# Minibinder mutants against a DUF3088 domain-containing protein

The target is a DUF3088 domain-containing protein from Sphingopyxis witflariensis.

Target sequence: MQLLDARRDDGSPGRDANRPRRFPTGAGRRFTCGSARGHRRCSIVSGDIWMQPTLYLLAPSLDEQPLVCPECALIEGIMAYYPAIRGAVAVKRIGFSRPRADLVAALGEPHQSAPVVIFPAGADAPAAAHAGLDGKRFLAGGEAIAAYFADLGLAGRLAS

Starting binder sequence: SDEMMEYLYELSQEDPLSFIQLGRYQARHQFKYMSDEELEEFFEDLEYLIEEAIERWGRKSEKLRRMLEELLREVRREYERVVEEMRRARQ

Predicted starting complex, target first:
């Protein structure tokens, strides 16, 4: 159903009559909240990503100690090949230095390695995920995370 | 969220294969976390984007048309499944 201001054949007065258009009518339609992201439609309900897991990666640093995490680089490459992954996880890039505060808070001091995917409490997680703090689960390591993305249908599987 | 739907829109216009992957992921793994109102709005937007993508890409590639049509069927099935689960949970 198109979300137009003008009523369709049914003439219904419902909430659709009072909603802003989500996309323009006609050929070449656009999302009304497109890149501008300021319309009332965009503010209706936006809490659905609360259960989204967060992928933590180590950012390469050129300022203090030029390092790259090889398993993080693997996951960065997979994300470059498979843009759909960006819609399935929130990505946070953190520094090499310890303590890694976000990981300590979510998983405890012993579990500070990256790459890691952290699942919020109550979210589905793969069977291989380990227990973190406060009901969170986590999946660590480049191979495990790549397999997870492949199992979700978001990426190709690592070649053997 | 508004960021998710904006990204789905961008993919539908530029990268239909990634759009299909992400659309399927949303249906299989994210619908169940949405409220009734969130789910209805998200589903209507996603359904619209898939239908538009079928028109945009379908004349250019029969394979993409078939894949997008299958996506639409799957998204509708998942929507119905989640709505029924919500209805049962209220009984």
């Amino acid at each position: 159903m198109q979300l137009l201001d003008a009523r369709r054949d049914d003439g219904s007065p419902g909430r659709d009559a009072n909603r802003p258009r989500r996309f323009p009518t006609g050929a070449g339609r656009r999302f009304t909240c497109g890149s501008a992201r300021g319309h009332r439609r965009c503010s209706i309900v936006s809490g659905d990503i609360w259960m989204q897991p967060t992928l933590y990666l180590l950012a390469p640093s050129l300022d203090e100690q030029p390092l790259v995490c090889p398993e993080c680089a693997l996951i960065e490459g997979i994300m470059a090949y498979y843009p759909a992954i960006r819609g399935a996880v929130a990505v946070k890039r953190i520094g090499f230095s310890r303590p890694r505060a976000d990981l300590v808070a979510a998983l405890g001091e012993p579990h500070q390695s990256a790459p890691v995917v952290i699942f919020p409490a109550g979210a589905d997680a793969p069977a291989a995920a380990h227990a973190g703090l406060d009901g969170k689960r986590f999946l660590a390591g480049g191979e495990a995370i790549a397999a997870y993305f492949a199992d979700l249908g978001l990426a190709g599987r690592l070649a053997s | 969220s508004d960021e998710m739907m904006e990204y789905l829109y961008e993919l539908s216009q530029e990268d239909p294969l990634s759009f299909i992957q992400l659309g399927r992921y949303q249906a299989r793994h994210q619908f169940k976390y949405m409220s009734d109102e969130e789910l209805e709005e998200f589903f209507e937007d996603l359904e619209y984007l898939i239908e538009e993508a079928i028109e945009r890409w379908g004349r250019k590639s029969e394979k993409l048309r078939r894949m997008l049509e299958e996506l639409l069927r799957e998204v509708r099935r998942e929507y119905e499944r989640v709505v029924e689960e919500m209805r049962r949970a209220r009984q």

All structures and outcomes here are computed predictions, and none comes from a laboratory measurement.

## The target's Pro83 helix and Leu154 loop

Mutating tyrosine 7 to glutamate, in binder helix 1, gives a design far inferior to the starting one by the score. Tyr7 hydrogen-bonds to the backbone of target Pro83 and lies against Arg86. In a shifted pose, Glu7 only grazes Pro83, Arg86 and Gly87. The shorter, charged side chain probably cannot cover this surface as a ring does, despite the nearby arginine.

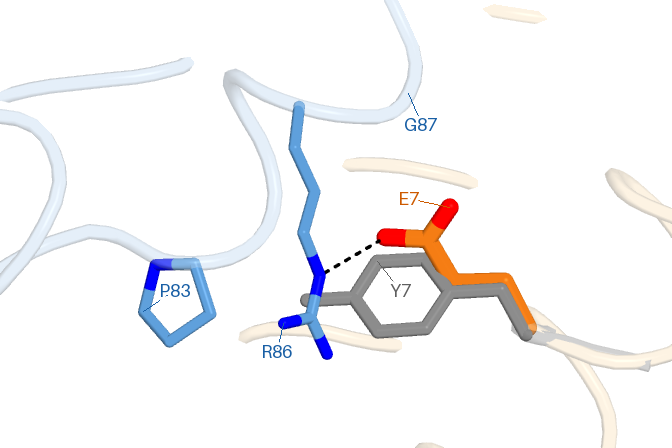
Tyrosine 7 to glutamate beside target Pro83, Arg86 and Gly87, with the old side chain gray, the new one orange and target residues blue. In every panel, a dashed line is a polar contact in that particular model; only those that persist from model to model count as bonds in the text.

In helix 2, the mutant changing glutamine 21 to phenylalanine is inferior by the score. Gln21 hydrogen-bonds to the backbone of target Gly153 and rests on Leu154. Phe21 packs against Tyr82, Gly153 and Leu154 but has no polar group to offer the backbone, which suggests that this site prefers a flexible side chain with a polar tip. The starting design remains the current lead.

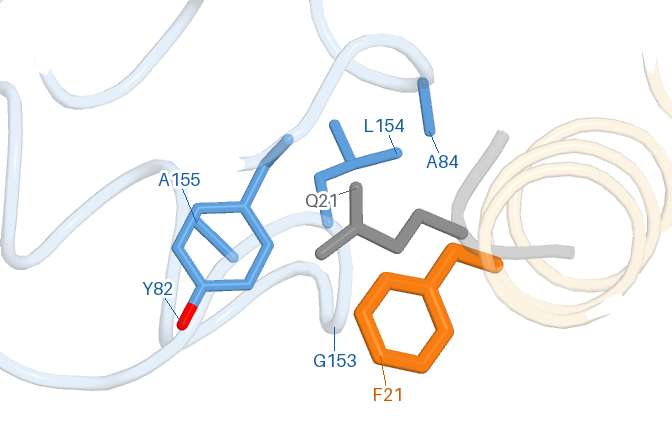
Glutamine 21 to phenylalanine near target Tyr82, Gly153 and Leu154.

## The target's Arg22–Phe23 loop

Changing aspartate 45 to glutamine, in helix 3, leaves the score essentially unchanged. Asp45 forms a salt bridge with target Arg22 and packs against both Arg22 and Phe23, whereas neutral Gln45 merely brushes Arg22. The charge pair appears dispensable, though the lead keeps its aspartate.

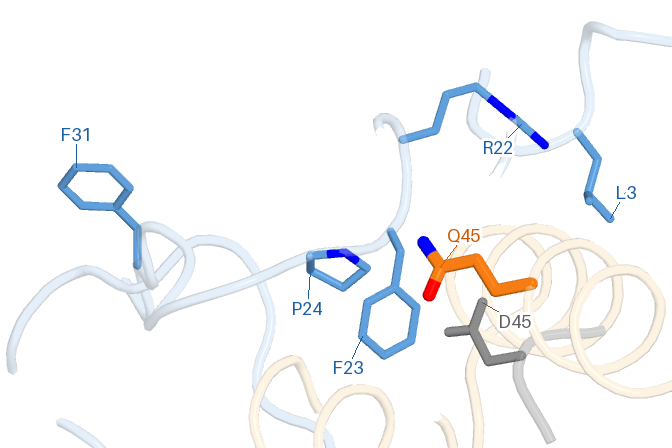
Aspartate 45 to glutamine near target Arg22, Phe23 and Pro24.

One turn further along, tyrosine 48 to leucine is comparable to the lead by the score and is not retained. Tyr48 sits against target Phe23, and Leu48 preserves that contact while also reaching Arg22. An aliphatic side chain seems to serve this phenylalanine as well as an aromatic one.

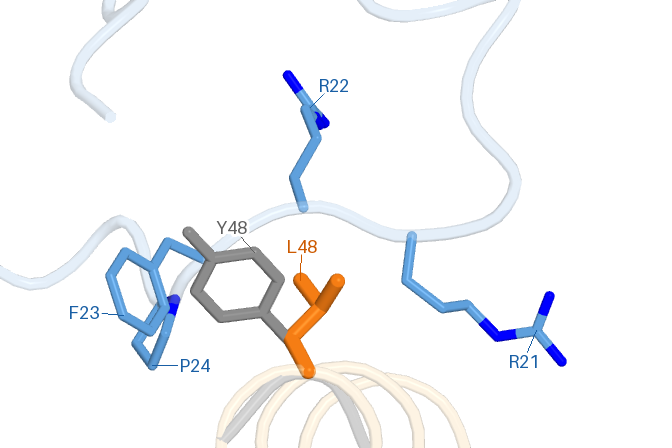
Tyrosine 48 to leucine beside target Arg22 and Phe23.

## Binder helices 1 to 3 and their margins

A double mutant, serine 18 to glutamine in helix 2 with glutamate 38 to tryptophan in helix 3, is markedly inferior by the score. Ser18 only skims target Pro83 and Ala84, while Gln18 hydrogen-bonds to the backbones of Tyr81 and Ala84 and packs against Tyr82, Pro83 and Ala84. Glu38 lightly touches target Ser46 and Asp48, and Trp38 settles on Asp48. The pose moves, and the added contacts do not explain the decline, nor can either mutation be singled out.

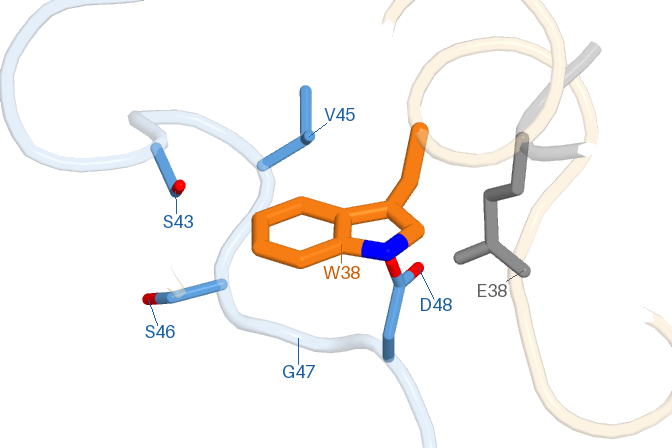
Glutamate 38 to tryptophan near target Ser46, Gly47 and Asp48.

Combining aspartate 15 to serine, in the loop before helix 2, with leucine 22 to tyrosine, within that helix, yields a far inferior mutant by the score. In the lead, Asp15 has marginal contact with target Pro83, and Leu22 nestles against Ala84 and Gly87. The mutant cannot be placed reliably on the target, so its contacts are unknown. Tyrosine may be too bulky for such a close approach to the target helix, but the loop mutation could also contribute.

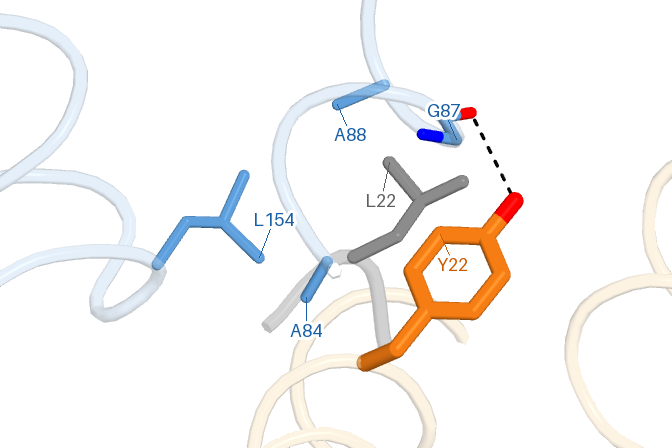
Leucine 22 to tyrosine near target Ala84, Gly87, Ala88 and Leu154.

The score is indifferent to glutamate 3 to arginine, near the start of helix 1. Neither side chain makes lasting contact with the target, which probably explains why the charge reversal is tolerated. The lead keeps Glu3.

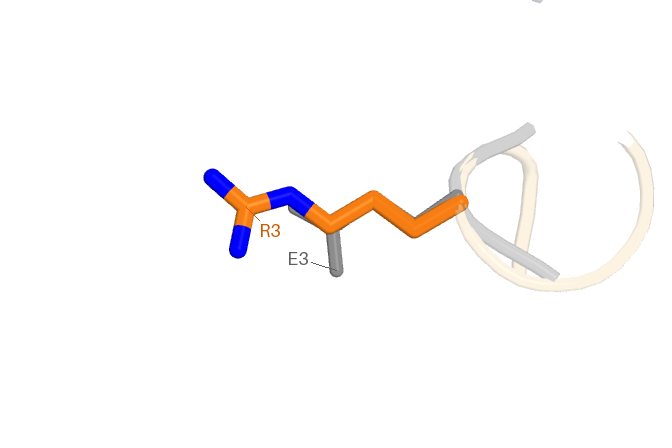
Glutamate 3 to arginine, with no target residue close enough to draw.

Tyrosine 9 to phenylalanine, also in helix 1, is equivalent to the lead by the score and is set aside. Both rings pack against target Phe23, so the hydroxyl seems unnecessary. Binder Asp45 loses its own contact with Phe23 as the pose shifts, at no evident cost.

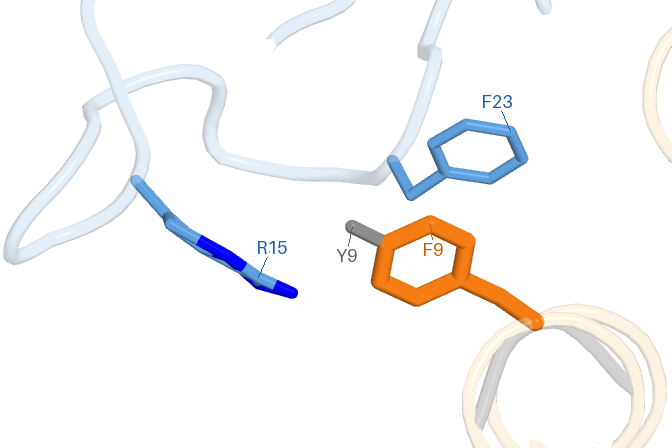
Tyrosine 9 to phenylalanine near target Arg15 and Phe23.

The mutant pairing tyrosine 7 to phenylalanine with glutamine 21 to arginine is superior by the score and becomes the current lead. Phe7 gives up the hydrogen bond to target Pro83, but stays on Arg86 and also packs against Ile44 and Gly87. Arg21 lies along target Tyr82 and Leu154, although the Gly153 hydrogen bond is not seen in this prediction.

Taken with the glutamate mutant, this suggests that the ring matters more than the hydroxyl at position 7. At position 21, arginine reaches Tyr82 as phenylalanine did, yet retains a flexible chain and a polar end. Neither mutation is tested alone, so the gain belongs to the pair.

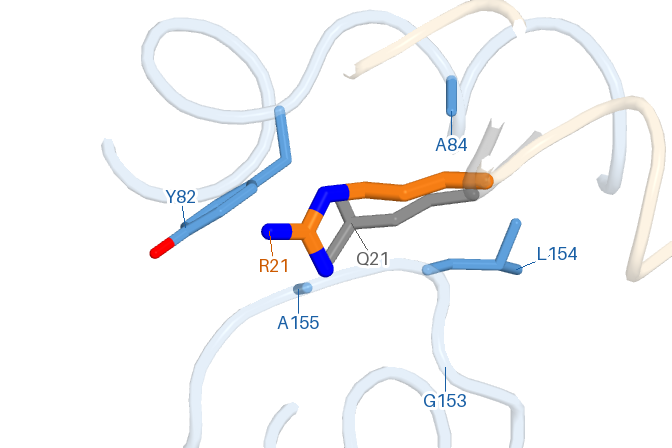
Glutamine 21 to arginine near target Tyr82, Gly153 and Leu154.

With glutamine 26 to phenylalanine, in helix 2, the design is superior by the score, and this mutant takes over as the current lead. Gln26 scarcely reaches target Gly87, whereas Phe26 packs against Trp50. The pose adjusts, and binder Asp45 gains packing against target Arg22. The likely benefit is that a poorly engaged polar residue becomes a hydrophobic partner for the large tryptophan ring.

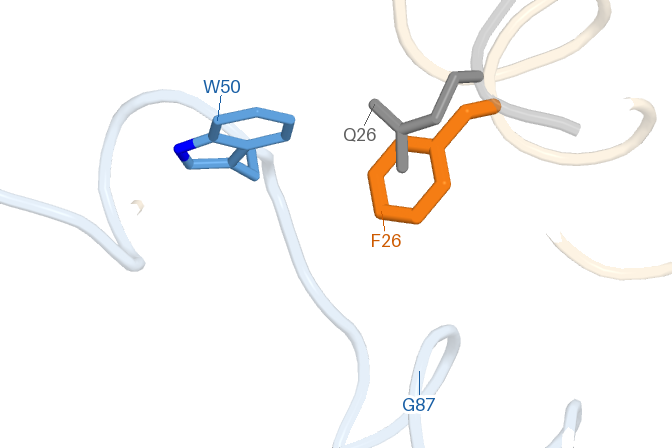
Glutamine 26 to phenylalanine near target Trp50 and Gly87.

## Binder helix 4

Glutamate 80 to arginine matches the current lead by the score and is not carried forward. Position 80 lies in helix 4 and has no persistent target contact with either charge. Elsewhere, binder Met5 gains contact with target Phe31, and binder Glu38 with target Ile44, without apparent benefit.

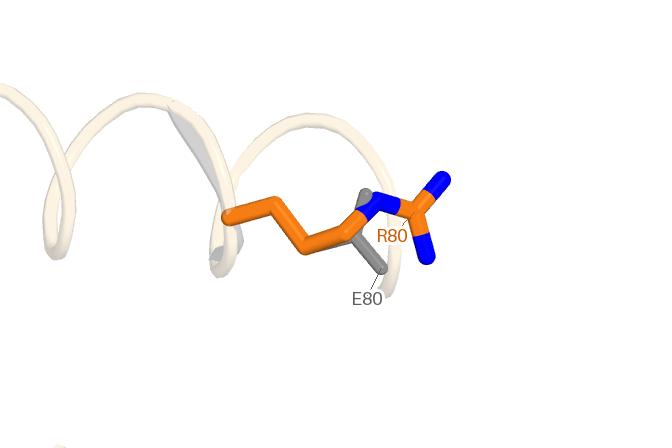
Glutamate 80 to arginine, with no target residue within drawing range.

For glutamate 74 to aspartate, in the same helix, the score again shows no real difference. The mutation shortens an acidic side chain that does not engage the target before or after. Glu74 stays.

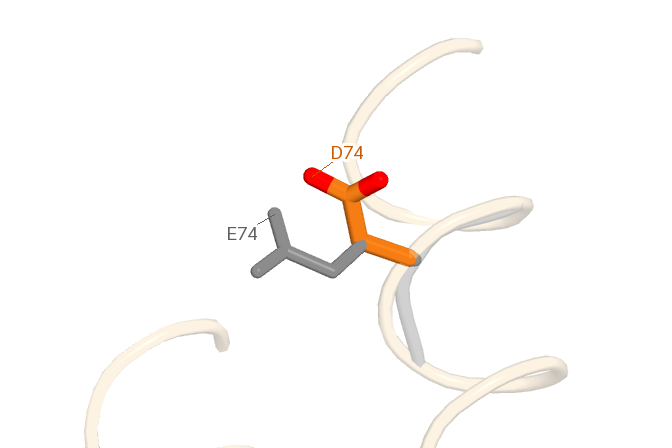
Glutamate 74 to aspartate, with no target residue near enough to show.

## The Leu152 patch and the interface periphery

Tyrosine 25 to valine in helix 2, together with glutamate 44 to tryptophan in helix 3, is greatly inferior by the score. Tyr25 spans target Ala88, Leu152 and Leu154, but Val25 reaches only Leu154. Glu44 has no stable partner, while Trp44 leans on target Arg19. Binder Ser18 and Leu22 also gain contacts with target Ala84 and Ala88, respectively. Losing the ring that covers the hydrophobic patch is a plausible cause, although the tryptophan may share responsibility.

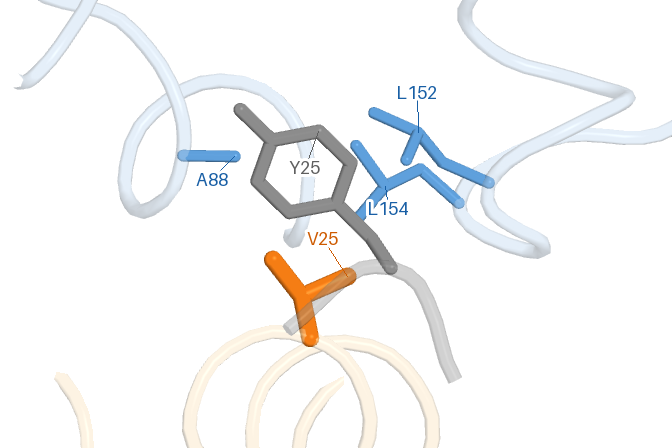
Tyrosine 25 to valine beside target Ala88, Leu152 and Leu154.

Two adjacent helix 3 mutations, glutamate 44 to aspartate and aspartate 45 to asparagine, leave the design level with the lead by the score. Asp44 forms a salt bridge with target Arg19 that Glu44 lacked. Asn45 stays against target Phe23 but loses the Arg22 packing and the salt bridges that Asp45 makes to Arg22 and Arg30. Binder Phe43 also meets target Arg15. These changes may offset one another, though the earlier glutamine mutant already suggests that charge at position 45 is optional. Neither mutation is kept.

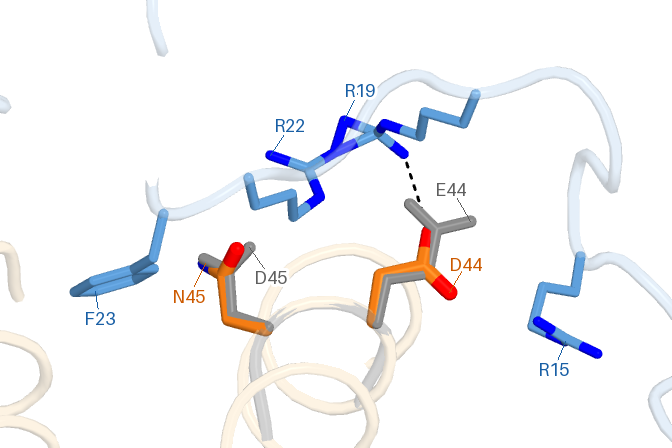
Glutamate 44 to aspartate and aspartate 45 to asparagine near target Arg15, Arg19, Arg22 and Phe23.

Methionine 86 to glutamine, late in helix 4, is neither superior nor inferior by the score, and the lead is unchanged. Neither residue holds a contact with the target. Binder Asp45 loses its packing against target Arg22, a further sign that this contact counts for little.

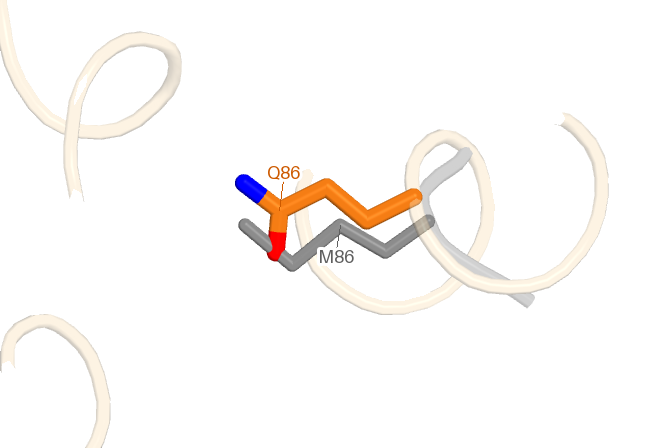
Methionine 86 to glutamine, with no target residue close enough to appear.

The combination of leucine 8 to phenylalanine in helix 1 and glutamate 51 to lysine in helix 3 is on a par with the lead by the score. Neither position consistently touches the target in either form, so the added ring and reversed charge presumably have little to act on. Both are left behind.

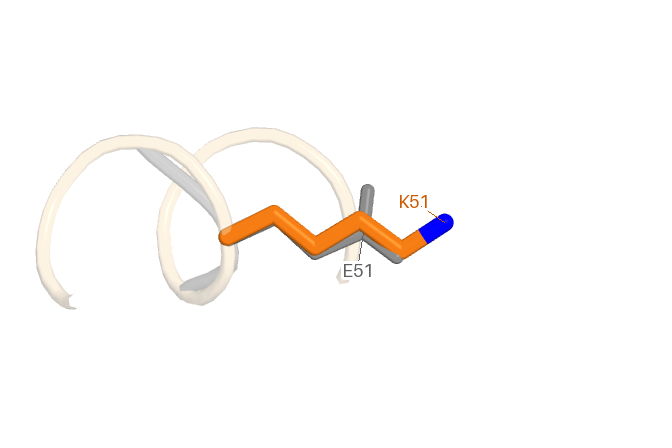
Glutamate 51 to lysine, with no target residue near enough to draw.

Aspartate 2 to valine in helix 1, with glutamate 38 to phenylalanine in helix 3, makes no appreciable difference to the score and is not adopted. Asp2 forms a salt bridge with target Arg22, while Val2 only grazes Arg30. Position 38 moves from target Ile49 to Trp50, and binder Phe42 loses its contact with that tryptophan, so one ring may simply substitute for another. Binder Leu22 gains contact with target Ala88, and binder Gln30 hydrogen-bonds to the backbone of target Met51. An aromatic residue at position 38 is thus tolerated here, which cautions against blaming aromatic bulk alone for the earlier Trp38 double mutant's result.

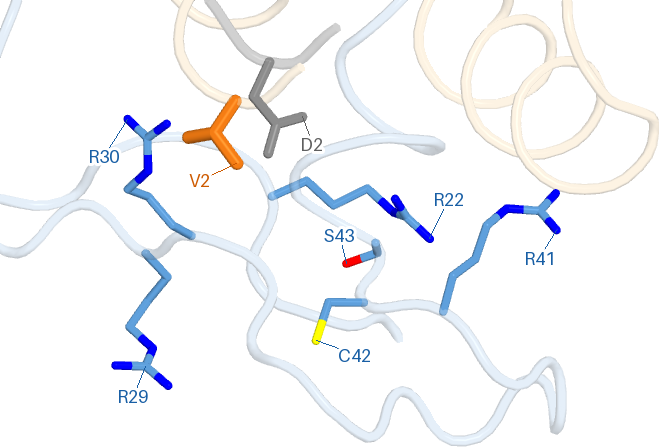
Aspartate 2 to valine near target Arg22, Arg30 and Arg41.

## The complete interface

The best design overall carries tyrosine 7 to phenylalanine, glutamine 21 to arginine and glutamine 26 to phenylalanine. It is far superior to the starting design by the score, and its interface is predicted with confidence.

Final binder sequence: SDEMMEFLYELSQEDPLSFIRLGRYFARHQFKYMSDEELEEFFEDLEYLIEEAIERWGRKSEKLRRMLEELLREVRREYERVVEEMRRARQ

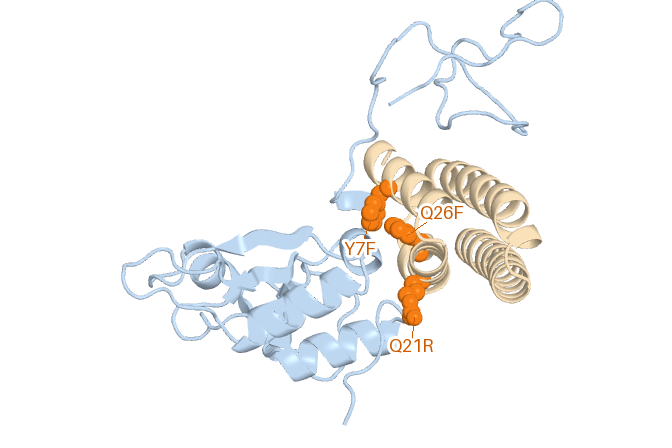
The final complex, with the target pale blue, the binder pale orange and side chains that differ from the start as orange spheres.

The predictions favor broad hydrophobic coverage centered on binder helix 2. Target Trp50 is met by binder Phe26, Gln30, Tyr33, Met34 and Phe42, and the ring at position 26 is the one improvement isolated to a single mutation. Binder Tyr25 covers target Ala88, Leu152 and Leu154, Leu22 fits against Ala84 and Gly87, and Phe7 lies on Arg86 and Gly87. Position 21 appears to suit a long side chain with a polar tip: in the final model, Arg21 packs against target Tyr82 and Leu154 and also hydrogen-bonds to the Gly153 backbone.

Target Phe23 anchors a second patch, formed by binder Met5, Tyr9, Tyr48 and Leu49, where phenylalanine at 9 or leucine at 48 serves about equally well. Binder Asp2, Glu41 and Asp45 form salt bridges with target Arg22, and binder Lys32 with target Asp124, but the acids at 2 and 45 seem replaceable. Mutations away from the interface, including those in helix 4, offer no predicted gain.

The predictions disfavor glutamate at position 7 and phenylalanine at 21. On the weaker evidence of double mutants, they also argue against enlarging Leu22, shrinking Tyr25, or combining Gln18 with Trp38. Because the modelled pose shifts with nearly every mutation, an extra contact alone is a poor guide to stronger predicted binding.